# Side-chain replacements in a minibinder against an Actinomycetes plasmid stabilization protein

The target was a plasmid stabilization protein from Actinomycetes.

Target sequence: MTGRINYTPEAQQQLNELDDWITKAASAEIAQRFVSSILDHIDGILVFPLAGRARDDVRADMRTITFKKRTLIAYEVDESSGELVVNVLGVFHGGQDWETALSEDRDEPEVGR

Starting binder sequence: MTYPEKMLKAQREYKRSSAEIKAELRRLKAAGGGEEELRRIYREYKQRMNANFLAQILRLRQIEREQ

A model of the two together, with the target as the first chain:
Amino acid sequence: MTGRINYTPEAQQQLNELDDWITKAASAEIAQRFVSSILDHIDGILVFPLAGRARDDVRADMRTITFKKRTLIAYEVDESSGELVVNVLGVFHGGQDWETALSEDRDEPEVGR
Amino acid sequence: MTYPEKMLKAQREYKRSSAEIKAELRRLKAAGGGEEELRRIYREYKQRMNANFLAQILRLRQIEREQ
Repeated sequence: MTGRINYTPEAQQQLNELDDWITKAASAEIAQRFVSSILDHIDGILVFPLAGRARDDVRADMRTITFKKRTLIAYEVDESSGELVVNVLGVFHGGQDWETALSEDRDEPEVGR
Repeated sequence: MTYPEKMLKAQREYKRSSAEIKAELRRLKAAGGGEEELRRIYREYKQRMNANFLAQILRLRQIEREQ
């Protein structure tokens, strides 16, 4: 695989929150196994980056895939550098309102608007 | 160390390094600067958070391989 995967701070926080939640509800070992399986699934995006469902209606250049029915992974593909880069924008589990979360301009502090 | 102990240590170290990166972002923002400086600060912050997260993934995968 010649591409790479980046995780936004928001996606990292969502994965960490999922890990914390499962740890509290079950165990740290169960949480790590589930989160690790999500990360493995995300790595698979590099094989067919454009296979995910296009959701330009929510955010330009955004695509989604699902994992085990209840986990939605939002990402974008950036090839502008000549290298395949998959940016994971968010990981949503259960009934989280991912459309609102991803359509708002709150991923970065304002810089000269 | 046992598997649970290795996992707990890795998570504590990751949370500490993540907090240090966030604290540095807060310090750099407080020091002020123009729009170009703020963009550079946030770009570096995102890069450091990503690198820290990828390192944690590798560490956890190594612990799992040792099982």

Every structure and binding outcome here was predicted by computer, and none came from an experiment.

## L25Y and E64Q

In the starting binder, L25 on helix 1 had no lasting target contact, while E64 on helix 2 grazed the target's Q32 and S36. With both replaced, predicted affinity rose sharply, and this design became the baseline.

Q64 hydrogen-bonded to target Q32, and Y25 brushed target P109. Elsewhere, binder K22 gained a hydrogen bond to target Q13, M49 engaged target P9 and Q12, and Y42 left target V111. The benefit may have come from this wider adjustment, so neither replacement could take sole credit.

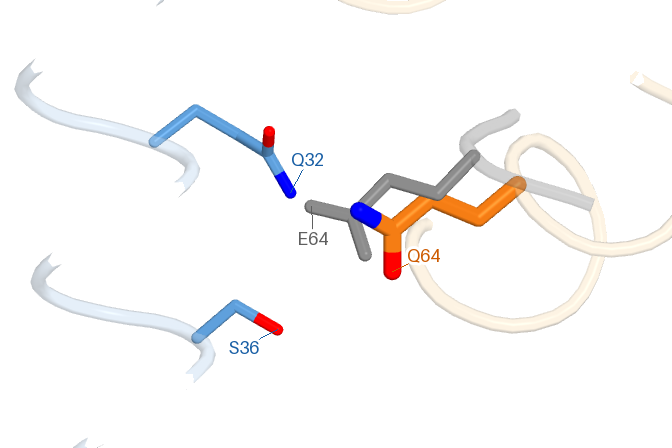
E64Q beside target Q32 and S36, with the old side chain gray, the new one orange and target residues blue. In every panel, a dashed line is a polar contact in that particular model; the description keeps to bonds found in a majority of the models.

## K22I and F53A

Binder K22 supplied the hydrogen bond to target Q13, and F53 on helix 2 nestled against target Y7, Q12, L15 and L39. The double replacement ranked far worse than the baseline.

The binder adopted another pose, with I22 out of contact and A53 just reaching target N16. Alanine probably could not fill the space left by the ring, although the lost hydrogen bond may also have mattered.

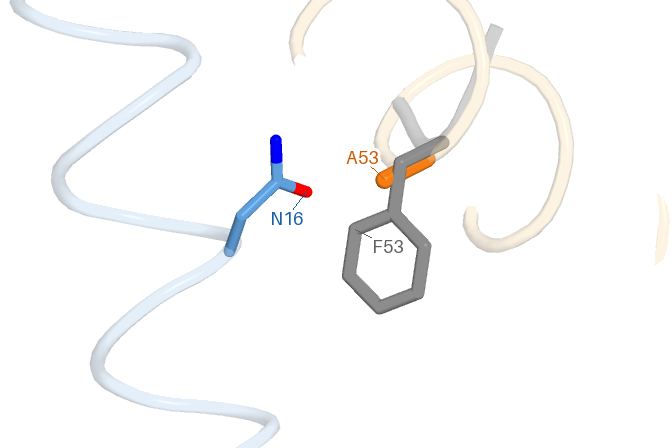
F53A near target N16, with the baseline binder overlaid on this design's pose.

## M49A and F53W

On helix 2, M49 lay against target P9 and Q12, and its backbone hydrogen-bonded to Q12. One turn along, F53 covered the patch around target Y7 and L15. The predicted effect of replacing both was strongly negative.

No reliable binding arrangement emerged. Trimming methionine may have removed useful packing, tryptophan may have been too bulky, or both.

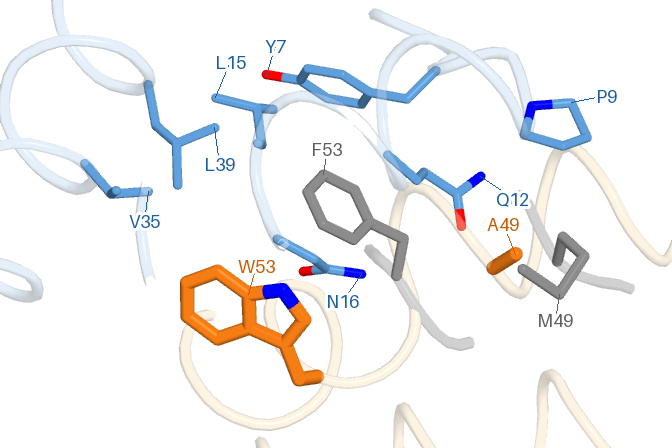
M49A and F53W laid onto the baseline pose, among target residues including Y7, P9, Q12, L15 and L39.

## Y14H and Y42I

Y14 on helix 1 leaned on target N16 and hydrogen-bonded to it, while Y42 on helix 2 rested against target P109. This design scored far below the baseline.

Its placement was too uncertain to assign contacts. The smaller side chains may have failed to reach their partners, but their effects could not be separated.

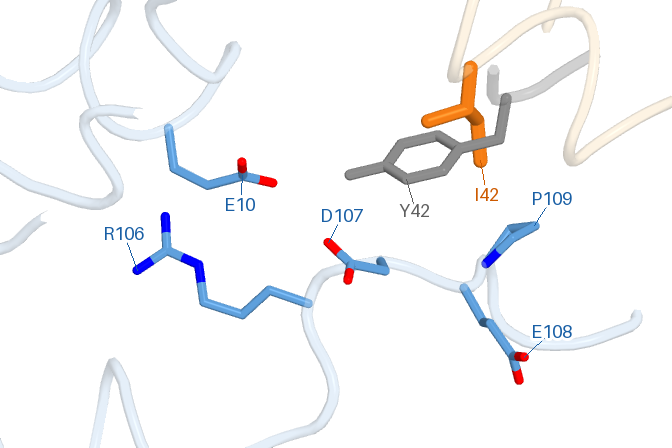
Y42I laid onto the baseline pose, near target E10 and R106 through P109.

## F53Y

This replacement added a hydroxyl to the binder ring that contacted target Y7, Q12, L15 and L39. Predicted affinity fell steeply.

The pose changed, leaving Y53 without a consistent partner. Burying a hydroxyl is costly unless it finds a hydrogen bond, which may explain why this largely nonpolar patch favored phenylalanine.

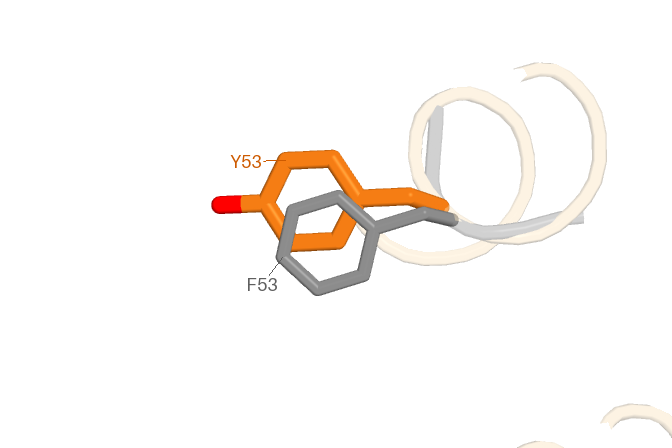
F53Y, with the baseline binder overlaid on this design's pose.

## Y42F

Here a hydroxyl was removed from binder Y42, whose side chain met P109 in a target loop. The design was predicted to bind much worse.

F42 lay along target D107, E108 and P109, so lost packing did not explain the drop. The hydroxyl may have suited these acidic surroundings, but no hydrogen bond was identified to support that idea.

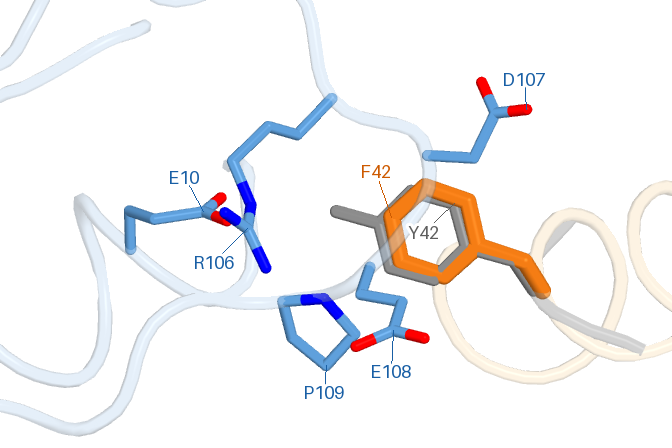
Y42F beside target E10 and R106 through P109.

## I57N and R61V

Farther along helix 2, I57 touched target Y7 and L39, and R61 formed salt bridges with target D40 and D43. Replacing the pair had a large negative predicted effect.

The binder could not be placed with confidence. Asparagine put a polar group where a hydrophobic one had been, and valine removed the charge facing the aspartates. Either could have been responsible.

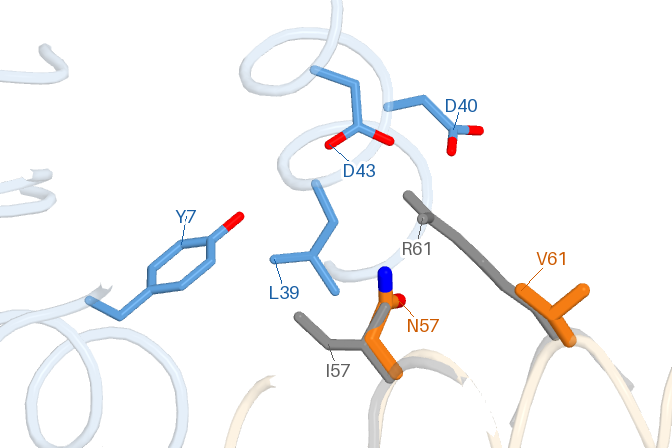
I57N and R61V laid onto the baseline pose, with target Y7, L39, D40 and D43.

## N50F and Q64E

N50 on helix 2 sat against target N6, hydrogen-bonding to it and to the backbone of target Y7. Binder Q64 hydrogen-bonded to target Q32. Together, the replacements ranked far worse than the baseline.

The prediction gave no dependable pose. A phenylalanine side chain cannot make asparagine's hydrogen bonds, a plausible cause, though this design alone could not exclude the added charge at position 64.

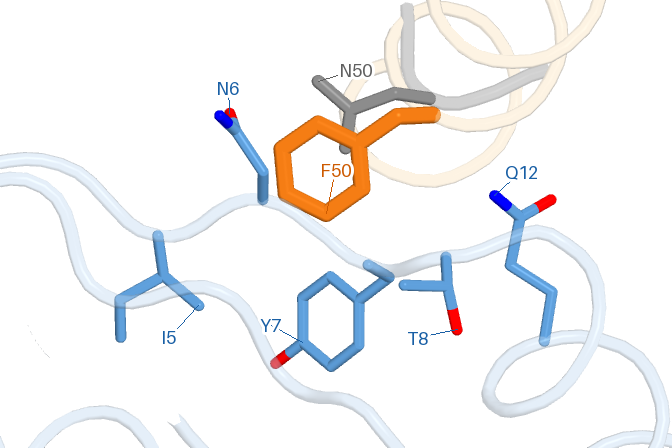
N50F laid onto the baseline pose, beside target I5 through T8 and Q12.

## L38N and F53R

L38 on helix 2 only skimmed target V111 and G112, whereas F53 was seated against target Y7, Q12, L15 and L39. Predicted affinity fell with these replacements.

In the resulting, altered pose, N38 had no regular partner and R53 lay against target Q32. As with alanine and tyrosine, position 53 had left its patch, which probably accommodated a charged group poorly.

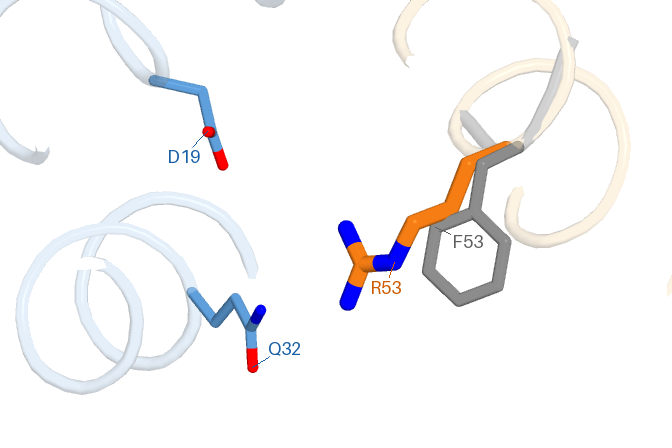
F53R near target D19 and Q32, with the baseline binder overlaid on this design's pose.

## K22G and Y45H

Binder K22 hydrogen-bonded to target Q13, and Y45 on helix 2 pressed against target P9. The new design scored far below the baseline.

Its position on the target was unresolved. Glycine could have loosened helix 1 besides removing the hydrogen bond, while histidine offered the proline a smaller, more polar ring.

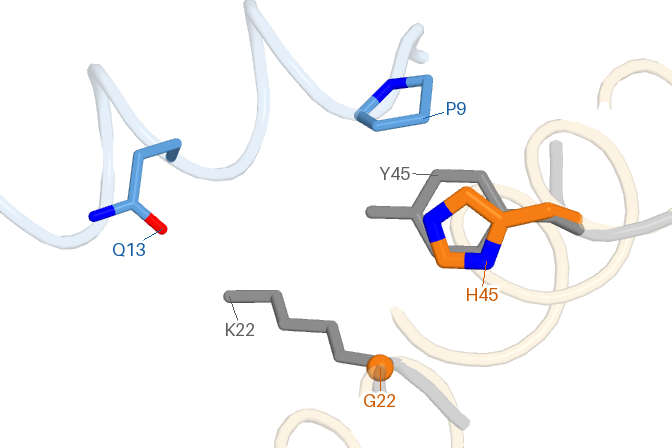
K22G and Y45H laid onto the baseline pose, with target P9 and Q13.

## Q11K

Q11 on helix 1 made only glancing contact with target D19. With lysine there, the design was predicted to bind better and became the baseline, retaining L25Y and E64Q.

K11 formed a salt bridge with target D19, next to the one between binder K15 and target D20. Matching this acidic stretch apparently outweighed the loss of K22's hydrogen bond to target Q13 and Y42's contact with target P109.

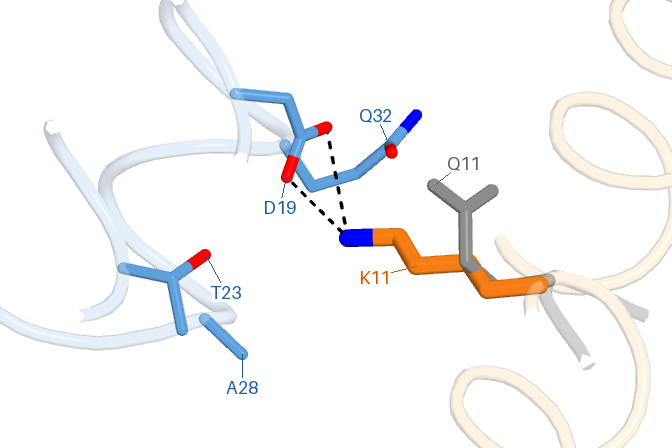
Q11K with target D19, T23, A28 and Q32.

## Q64E

In the new baseline, binder Q64 only brushed target Q32 and S36. Restoring glutamate left predicted affinity essentially unchanged, and the baseline kept glutamine.

E64 made no persistent contact, and binder Y14 stopped packing against target N16. Position 64 seemed to contribute little in this setting.

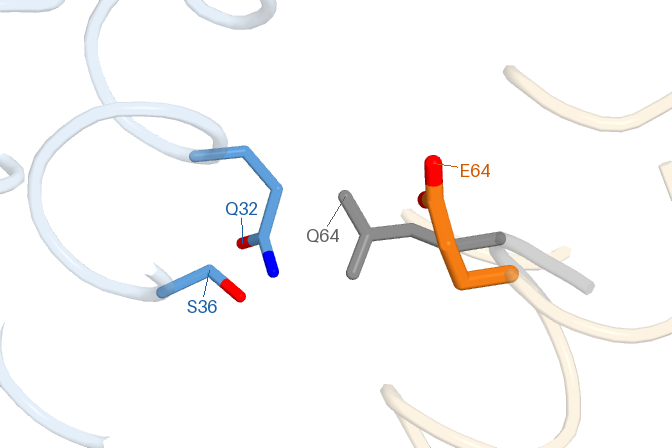
Q64E beside target Q32 and S36.

## N50F

This time binder N50, with its hydrogen bonds to target N6 and the Y7 backbone, was replaced alone. The predicted effect was strongly negative.

Again no trustworthy pose appeared, suggesting that N50F was enough to explain the earlier result with Q64E. The target strand probably needed a small partner that could satisfy its polar groups, something a bulky hydrocarbon ring could not do.

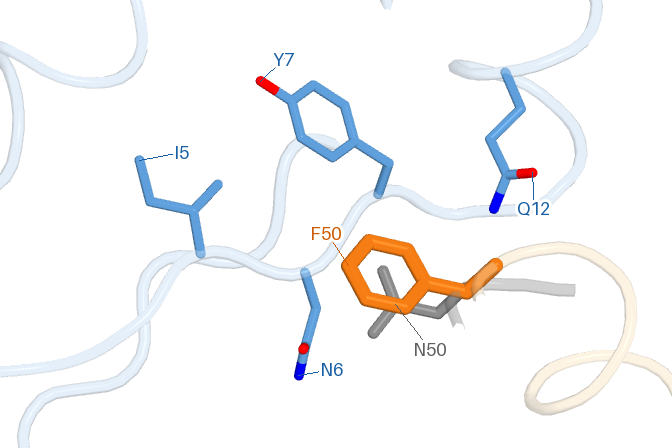
N50F with target I5, N6, Y7 and Q12.

## K11D and Q64N

Binder K11 paired with target D19, while Q64 lightly touched target Q32 and S36. Predicted affinity fell a long way when both were replaced.

D11 lay against target Q32 and hydrogen-bonded to it, but also brought a negative charge close to target D19. N64 hydrogen-bonded to target S36. Trading attraction for repulsion likely outweighed these bonds, consistent with the gain from Q11K, although Q64N was not tested alone.

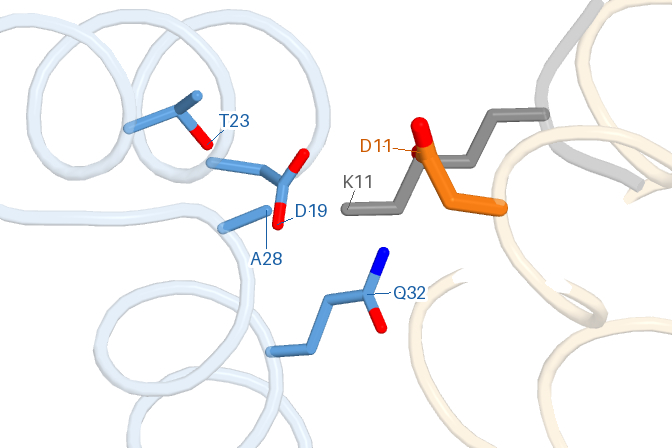
K11D with target D19, T23, A28 and Q32.

## K29V and L58S

K29 on helix 1 grazed target R113, and L58 on helix 2 had no stable target partner. This design ranked about level with the baseline and was not carried forward.

Neither new residue held a target contact, and binder Y14 lost its packing against target N16. Both replaced positions appeared peripheral to the interface.

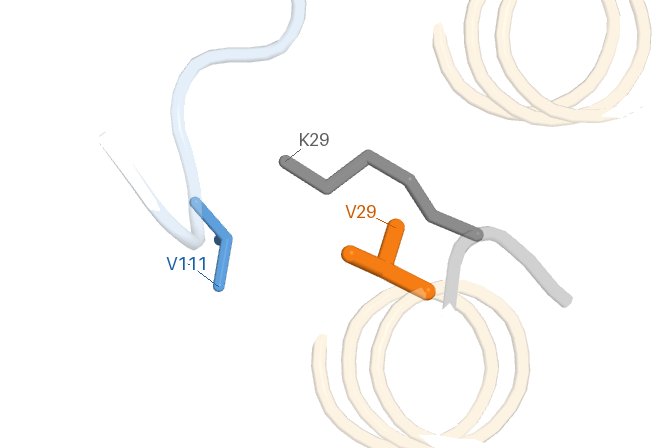
K29V near target V111.

## M7L and Y14E

On helix 1, M7 rested on target Q32, while Y14 contacted target N16 through packing and a hydrogen bond. The design scored above the baseline and took its place.

L7 reached target A28 as well as Q32, whereas E14 scarcely met target N16. Binder Y3 and P4 settled against target E29, and L8 against target A28. Closer packing at the start of helix 1 plausibly more than repaid the lost tyrosine contacts, though either replacement could have driven it.

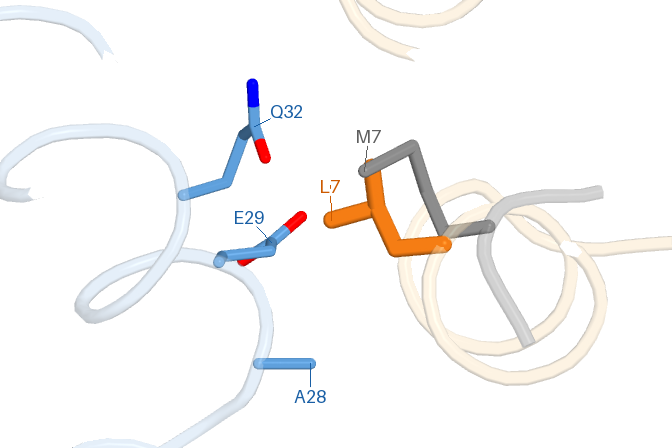
M7L with target A28, E29 and Q32.

## E35D

E35, near the start of binder helix 2, had no sustained contact with the target. Shortening it to aspartate made no appreciable difference to predicted affinity, so the baseline stood.

D35 touched target V111, but a charged side chain against valine presumably offered little.

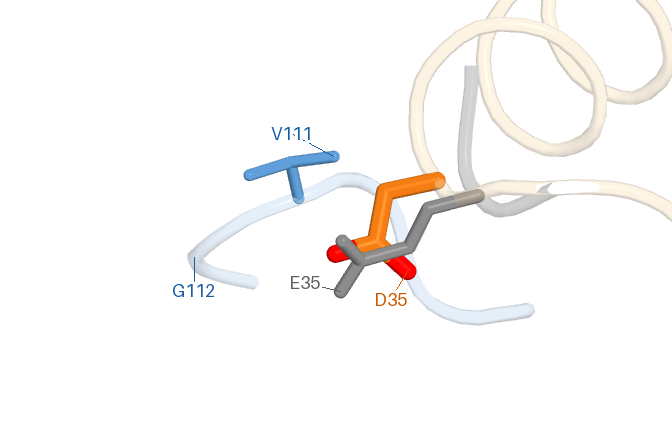
E35D beside target V111 and G112.

## The final design and the target's preferences

The best design carried M7L, Q11K, Y14E, L25Y and E64Q, and was predicted to bind far better than the start.

Final binder sequence: MTYPEKLLKAKREEKRSSAEIKAEYRRLKAAGGGEEELRRIYREYKQRMNANFLAQILRLRQIQREQ

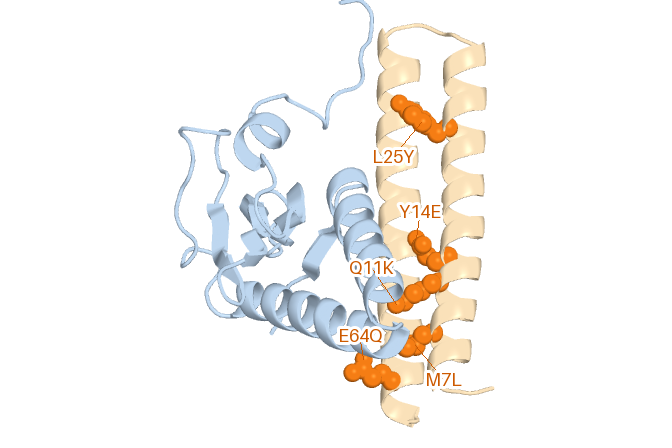
The final complex, with the target pale blue, the binder pale orange and side chains that differ from the start as orange spheres.

On helix 2, the predictions favored phenylalanine at 53 against target Y7, Q12 and L15, asparagine at 50 for hydrogen bonds to the target strand, and tyrosine at 42 beside the target's D107 to P109 loop. A single replacement at each was very costly. Paired replacements gave less direct support for tyrosine at 45 and methionine at 49 over target P9, hydrophobic isoleucine at 57 against target Y7 and L39, and arginine at 61 facing target D40 and D43.

On helix 1, the predictions favored lysine at 11 opposite target D19, alongside the unvaried K15 opposite target D20. Leucine at 7, packing near target A28 and Q32, was favored together with glutamate at 14. Binder positions 29, 35 and 58 tolerated the replacements tried, and 64 accepted glutamine or glutamate in the Q11K background.

The predictions argued against shrinking, enlarging or adding polarity to binder F53, putting a bulky nonpolar ring at 50, removing the hydroxyl at 42, or placing a negative charge beside target D19.